The starting design is a 71-residue minibinder against a MobA/VirD2-like nuclease domain-containing protein from Campylobacter concisus.

Target sequence: MEVVIKFTGSSKNYEGLKAHLRYISRNGEVEVQSSDGCKFIGKSDLNILSESFNSGDRIPTQREIRDNSLKEQREVIHVVFSMKDYQFASGAKIKKVAMNCVSKMYPDNYFCIAIHNDTDNPHCHLVLKVKDYLGRRINPKNLI

Starting binder sequence: MKTARERLKRSFFENRGGSFEIEFEEDDDGDQILTLKFDEDDEILKVRARGPFSQYFAEEFMFSLLKEEIQ

Predicted complex (target, then binder):
Amino acid sequence: MEVVIKFTGSSKNYEGLKAHLRYISRNGEVEVQSSDGCKFIGKSDLNILSESFNSGDRIPTQREIRDNSLKEQREVIHVVFSMKDYQFASGAKIKKVAMNCVSKMYPDNYFCIAIHNDTDNPHCHLVLKVKDYLGRRINPKNLI
Amino acid sequence: MKTARERLKRSFFENRGGSFEIEFEEDDDGDQILTLKFDEDDEILKVRARGPFSQYFAEEFMFSLLKEEIQ
């Protein structure tokens, strides 16, 4: 049995976060579950999910970065979890394990996860906020 | 699923003369690979992490998955 965990990218501003949340949710057609257990489906819920990433430290917009000469840096990271043999894994199991793992490793960081089942290999897309609710950033050397 | 769960249970409860090992390697592409073996030769589970992943994250995911499969 083989599990593959991929860092697939990051978003550096609020617009990038929203675009990626639209991608992993299929523009609201796929359910997204957040680290606190809330579930989001549909375009209206997607907007609420995007705002939930700002409930602690705000993720700056592209305009705010430009107008305030802020340093552009990773604000969320994108991770994919998959299993190579679909006979032994389900998207729901991958999601449960990934949520438990990330919650244990990053208990103070907001994240969300969505299941994609439309391929031969079910996989999960996870979006992890780099700043925790205490304002601390995930250390690049310990980044997944 | 039945086969993977059966294999895990057999390895933990029926084998009494061997040991479990966790091997870490980094391949030429920079992938971090964690392999759970029984008695050096029986690969039970492999976790492959791509990108700037720590060995600790791969270990934690492996143990979380094993905990879920043994229930």

The binder's third strand pairs with the target's first strand, from Met1 to Phe7, while its second helix lies against the target helix spanning Lys93 to Met105. Every structure and outcome here is computed, with no experiment to confirm it. Mutations are always in the binder, and each step is compared with the incumbent, the best design so far.

## Step 1

Problem: Phe57, in the second helix, packs against target Ile5, Phe81, Cys101, Val102 and Met105. Does Phe57Met enhance predicted binding?

Solution: No, it is essentially unaltered, and the incumbent stays. Methionine trades target Cys101 and Val102 for Phe7, perhaps an even exchange.

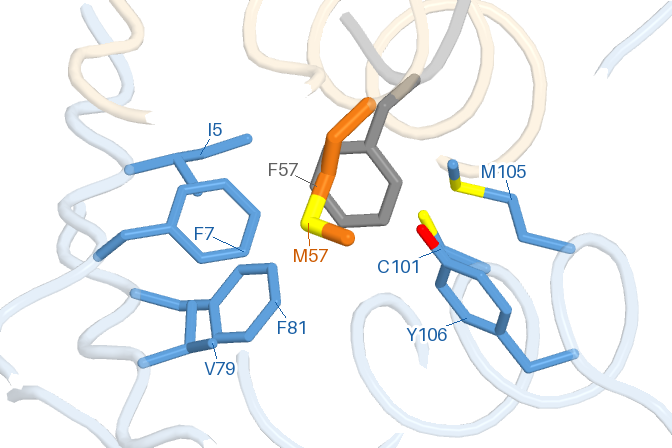
Phe57Met, with the old side chain gray, the new one orange, and target residues including Ile5, Phe81 and Met105 blue. The close-ups each come from a single predicted structure, whose polar contacts are dashed; the text goes by what most predictions agree on, which may be fewer bonds.

## Step 2

Problem: Arg50, in the third strand, makes backbone hydrogen bonds with target Ile5 and Phe7 and touches Lys6. Is Arg50Ile predicted to bind more strongly than the incumbent?

Solution: Yes, far more strongly, and it becomes the incumbent. Isoleucine keeps those contacts and adds target Val4. Its branched, nonpolar side chain probably suits the strand and removes a positive charge beside target Lys6.

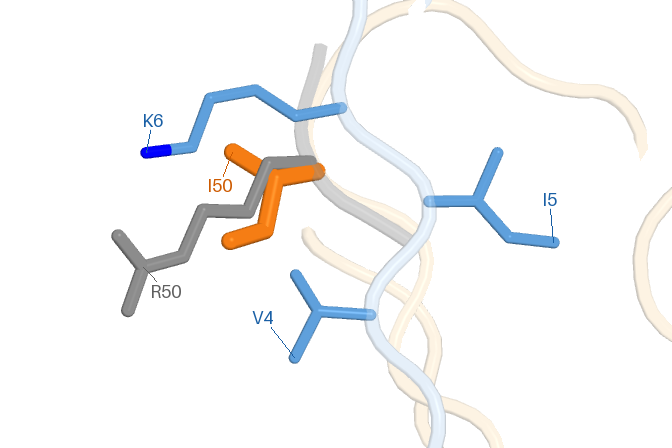
Arg50Ile beside target Val4, Ile5 and Lys6.

## Step 3

Problem: Lys46 pairs through its backbone with target Met1 and Val3 and rests on Glu2. Is Lys46Tyr expected to raise or lower affinity?

Solution: Neither, so it is set aside. Tyrosine makes the same contacts, suggesting that the backbone matters most here.

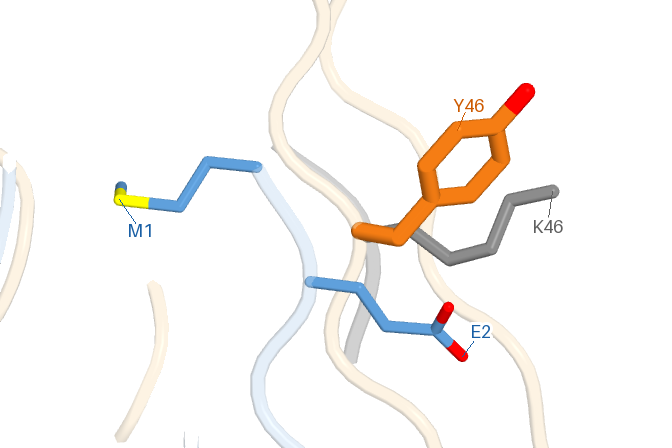
Lys46Tyr beside target Met1 and Glu2.

## Step 4

Problem: Phe57 now also reaches target Tyr106 and Ile144. Does Phe57Met enhance predicted binding in this setting?

Solution: No, it diminishes it. Methionine retains only target Ile5 and Met105, and binder Ser54 loses a hydrogen bond to target Ile144. With the ring more extensively packed, there may be more to lose.

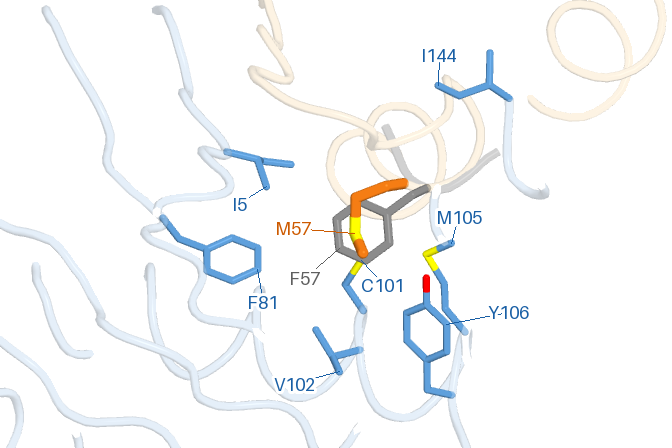
Phe57Met among target Ile5, Phe81, Met105, Tyr106 and Ile144.

## Step 5

Problem: Leu65, in the second helix, packs against target Met83 and Val97. Is Leu65Val a stronger predicted binder?

Solution: No, it is far weaker. Valine only grazes these residues. It is probably too short for the hydrophobic patch, and it is less suited to a helix.

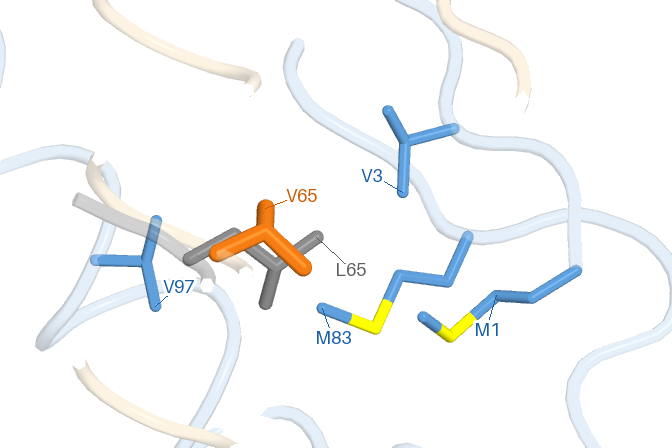
Leu65Val near target Met83 and Val97.

## Step 6

Problem: Arg48 pairs with target Val3 and Ile5 and forms a salt bridge with Glu2. Loop residue Phe53 touches target Ile5, Lys6, Phe7, Val79 and Ile144, while helical Tyr56 grazes target Met105. Are Arg48Lys, Phe53Ile and Tyr56Lys together expected to raise or lower affinity?

Solution: They are expected to raise it, and all are carried forward. Lys48 keeps the pairing without the salt bridge, Ile53 gives up target Val79, and Lys56 packs against target Met105. Binder Pro52 gains a backbone hydrogen bond with target Leu143. The loop may fit better, but no single mutation can be credited.

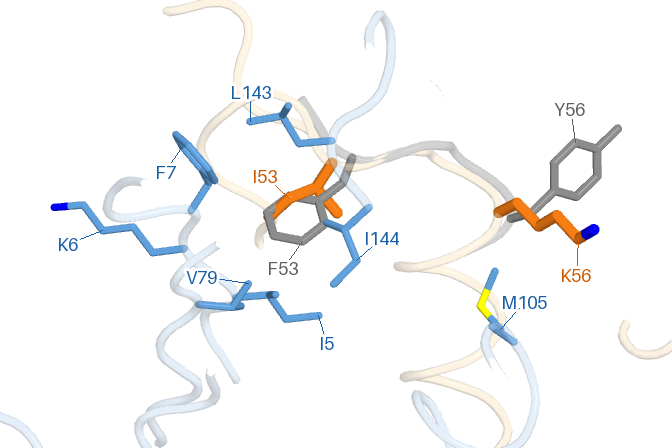
Phe53Ile and Tyr56Lys near target Ile5, Phe7, Met105 and Ile144.

## Step 7

Problem: Loop residue Ser54 hydrogen-bonds to target Ile144, and Phe57 fills its hydrophobic pocket. Helical Glu60 touches target Cys101 and Met105 and forms a salt bridge with Lys104. Do Ser54Ala, Phe57Met and Glu60Thr enhance predicted binding?

Solution: No, they diminish it. Ala54 loses the hydrogen bonds, Thr60 loses the salt bridge, and Met57 no longer reaches target Ile5, Tyr106 or Ile144. Any of these could contribute.

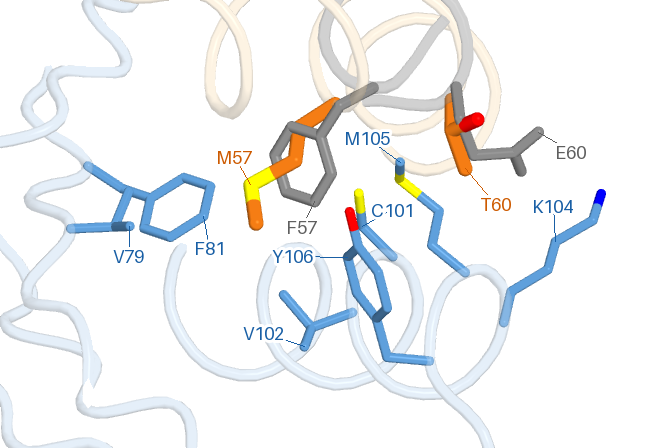
Phe57Met and Glu60Thr near target Phe81, Cys101, Lys104 and Met105.

## Step 8

Problem: Glu25, in the first strand, and Leu66, in the second helix, make no lasting target contact, while Phe57 remains in its pocket. Do Glu25Ser, Phe57Met and Leu66Ile give a stronger predicted binder?

Solution: Yes, and this becomes the incumbent. Met57 touches target Ile5, Met105 and Ile144, while Ser25 and Ile66 stay off the interface. Elsewhere, binder Ala4, Val47 and Phe61 gain contacts with target Met1, Val3 and Val4, respectively. Phe57Met never helped alone, and the contacts do not reveal which mutation is responsible.

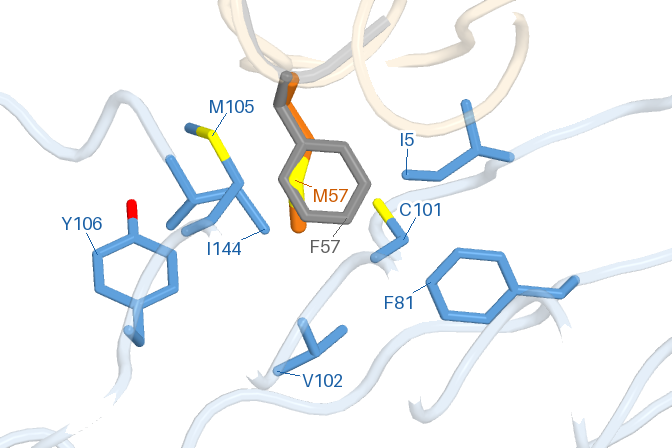
Phe57Met among target Ile5, Phe81, Met105 and Ile144.

## Step 9

Problem: Loop residue Glu40 has no lasting target contact. Is Glu40Lys expected to raise or lower affinity?

Solution: Neither, and the incumbent stays. Lysine also makes no contact, so the reversed charge is probably too distant to matter.

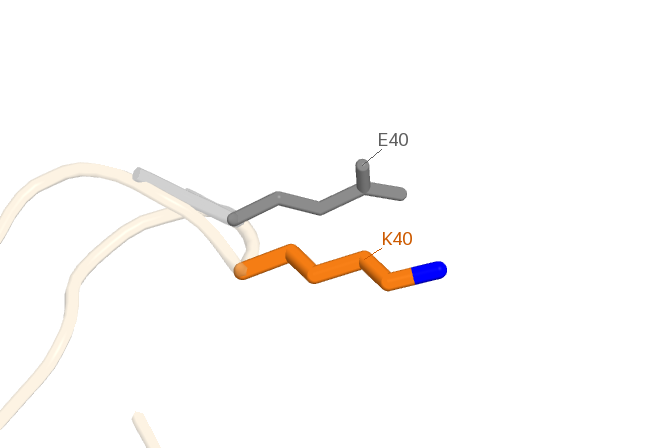
Glu40Lys, with no target residue close enough to show.

## Step 10

Problem: Ser54 hydrogen-bonds to the backbone of target Ile144 through both its backbone and its side chain. Does Ser54Ala alone enhance predicted binding?

Solution: No, it greatly diminishes it. Alanine loses these bonds and touches target Ile5 instead, while neighboring contacts shift. The serine hydroxyl likely anchors the loop to the end of the target chain.

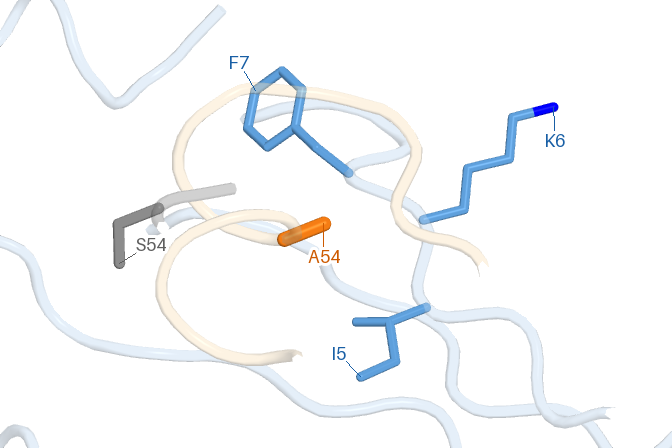
Ser54Ala near target Ile5, Lys6 and Phe7, with the old binder overlaid on the new pose.

## Step 11

Problem: Loop residue Ser19 makes no lasting contact, strand residue Leu45 touches target Met1, and helical Ser64 touches target Cys101. Do Ser19Thr, Leu45Val and Ser64Leu give a stronger predicted binder?

Solution: No, a weaker one. Thr19 stays clear, Val45 only brushes target Met1, and Leu64 adds target Asn100. Either lost reach at position 45 or added bulk at 64 could be responsible.

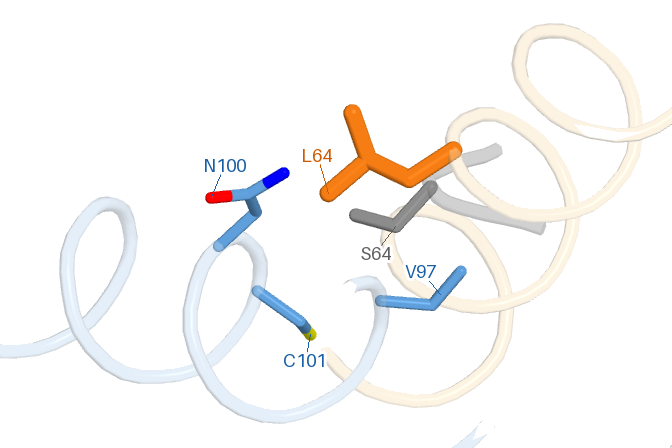
Ser64Leu beside target Val97, Asn100 and Cys101.

## Step 12

Problem: Lys46 pairs with target Met1 and Val3, and Ala49 grazes target Ile5. Helical Glu69 packs against target Tyr86 and Lys93, with a hydrogen bond to the former and a salt bridge to the latter. Are Lys46Arg, Ala49Val and Glu69Asp expected to raise or lower affinity?

Solution: They are expected to lower it. Arg46 and Val49 match the old contacts, but Asp69 keeps only the salt bridge. Its shorter reach is a plausible, unisolated cause.

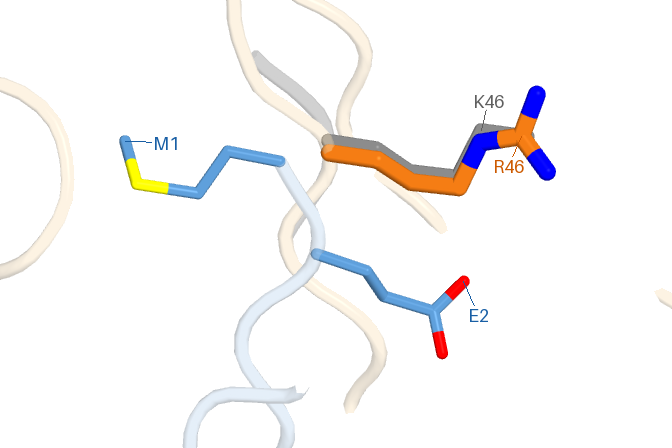
Lys46Arg beside target Met1 and Glu2.

## Step 13

Problem: Ser64 sits against target Cys101. Does Ser64Leu alone enhance predicted binding?

Solution: No, it diminishes it. Leucine adds target Asn100, but binder Met57 loses target Ile5 and Phe61 loses target Val4. The bulk may displace the helix, which could also account for step 11.

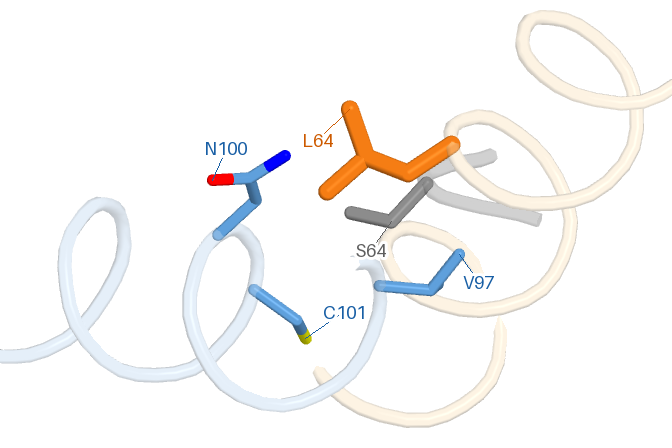
Ser64Leu on its own, beside target Val97, Asn100 and Cys101.

## Step 14

Problem: Lys46 pairs with the target strand and rests on Glu2. Is Lys46Arg alone a stronger predicted binder?

Solution: No, it is about equivalent and is not kept. Arginine preserves the same contacts, so the loss in step 12 more likely came from Ala49Val or Glu69Asp.

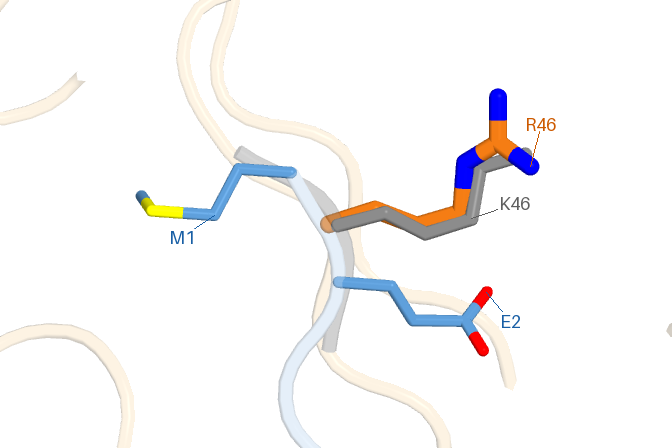
Lys46Arg on its own, beside target Met1 and Glu2.

## Step 15

Problem: Ile50 packs against target Val4 and Lys6 and pairs with Ile5 and Phe7. Is Ile50Gly expected to raise or lower affinity?

Solution: It is expected to lower it sharply. Glycine keeps only the backbone bond to target Ile5. Without a side chain, the packing disappears and the strand probably loosens.

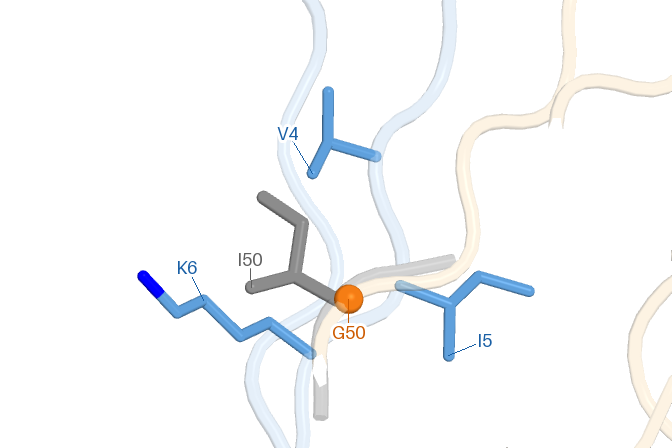
Ile50Gly beside target Val4, Ile5 and Lys6.

## Step 16

Problem: Ala4, in the first helix, touches target Met1 and Tyr86, and Ser54 bonds to target Ile144. Helical Phe61 nestles among target Val3, Val4, Ile5, Phe81, Ile94 and Val97. Do Ala4Trp, Ser54Leu and Phe61Trp enhance predicted binding?

Solution: No, they greatly diminish it, and the binder cannot be placed reliably. Crowding and loss of the serine hydroxyl are plausible causes, but cannot be separated.

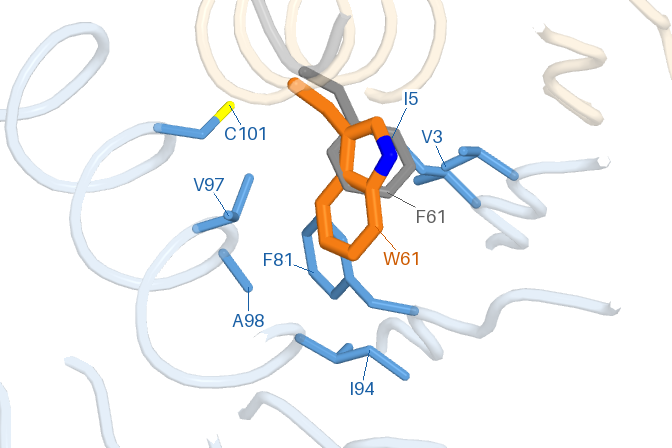
Phe61Trp with target Val3, Ile5, Phe81, Ile94 and Val97.

## Step 17

Problem: Lys46 rests on target Glu2, and Ser64 on target Cys101. Helical Glu68 packs against target Lys96 and Val97, forming a salt bridge with Lys96. Do Lys46Gln, Ser64Asp and Glu68Asp give a stronger predicted binder?

Solution: No, a far weaker one. Gln46 keeps its backbone pairing but loses target Glu2. Asp64 bonds to target Asn100 and Lys104, while Asp68 switches its salt bridge to target Lys93. The new polar contacts apparently fail to offset lost packing, though each mutation's share is unknown.

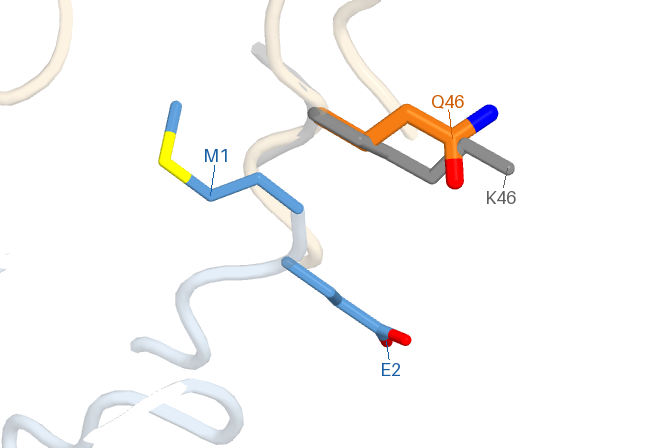
Lys46Gln beside target Met1 and Glu2.

## Step 18

Problem: Lys48 makes backbone hydrogen bonds with target Val3 and Ile5. Is Lys48Asp expected to raise or lower affinity?

Solution: It is expected to lower it sharply. Aspartate holds no lasting target contact. It is a poor strand former and may be repelled by target Glu2, which could undo the pairing.

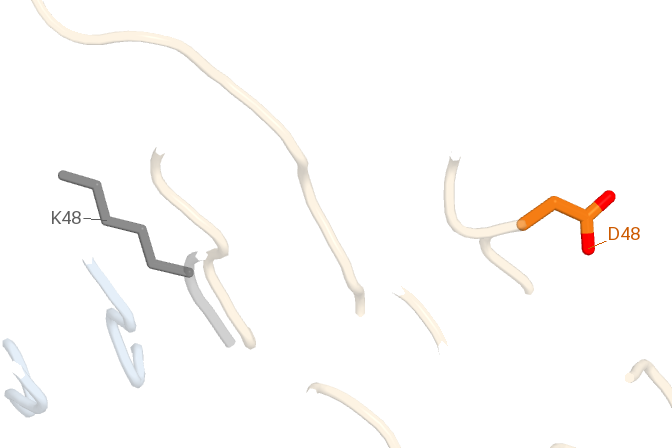
Lys48Asp, with the old binder overlaid on the new pose and no target residue close enough to show.

## Step 19

Problem: The binder's own Met1 only brushes target Gln87. Does Met1His enhance predicted binding?

Solution: No, it is essentially unaltered, and the incumbent stays. Histidine makes no lasting contact, and the original one probably contributed little.

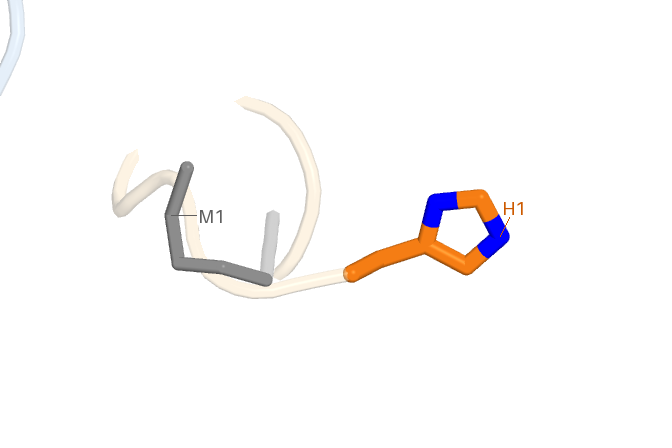
Met1His, with the old binder overlaid on the new pose and no target residue close enough to show.

## What the target wants

The best design comes from step 8 and carries Glu25Ser, Arg48Lys, Arg50Ile, Phe53Ile, Tyr56Lys, Phe57Met and Leu66Ile. It is predicted to bind far better than the start, with a confidently modelled interface.

Final binder sequence: MKTARERLKRSFFENRGGSFEIEFSEDDDGDQILTLKFDEDDEILKVKAIGPISQKMAEEFMFSLIKEEIQ

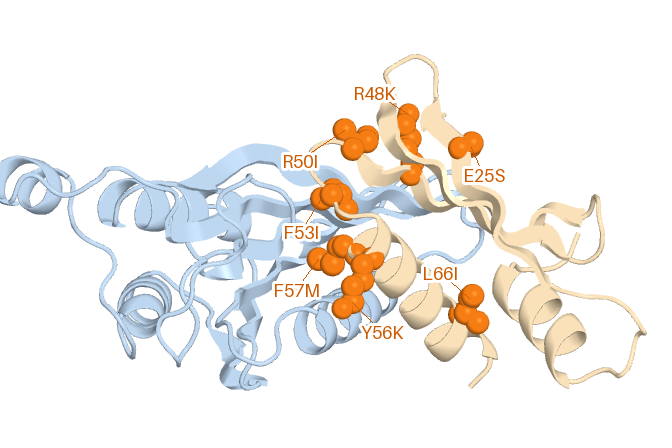
The final complex, with the target pale blue, the binder pale orange, and side chains that differ from the start as orange spheres.

The predictions favor a binder strand that pairs with target Met1 to Phe7 through positions 46, 48 and 50. Position 46 accepts lysine, arginine or tyrosine. Position 48 suits a long basic residue, and position 50 does best with branched, hydrophobic isoleucine against target Val4 and Lys6. In the following loop, Ser54 supplies a hydroxyl for the backbone of target Ile144.

Along the second helix, the predictions favor hydrophobic side chains at 57, 61 and 65, with leucine's reach at 65 and a choice of phenylalanine or methionine at 57 that depends on context. Position 64 prefers to stay small. Glutamates at 68 and 69 reach target Lys96 and Lys93, although their value was never isolated. The substitutions to avoid are aspartate at 48, glycine at 50, alanine at 54, leucine at 64 and valine at 65.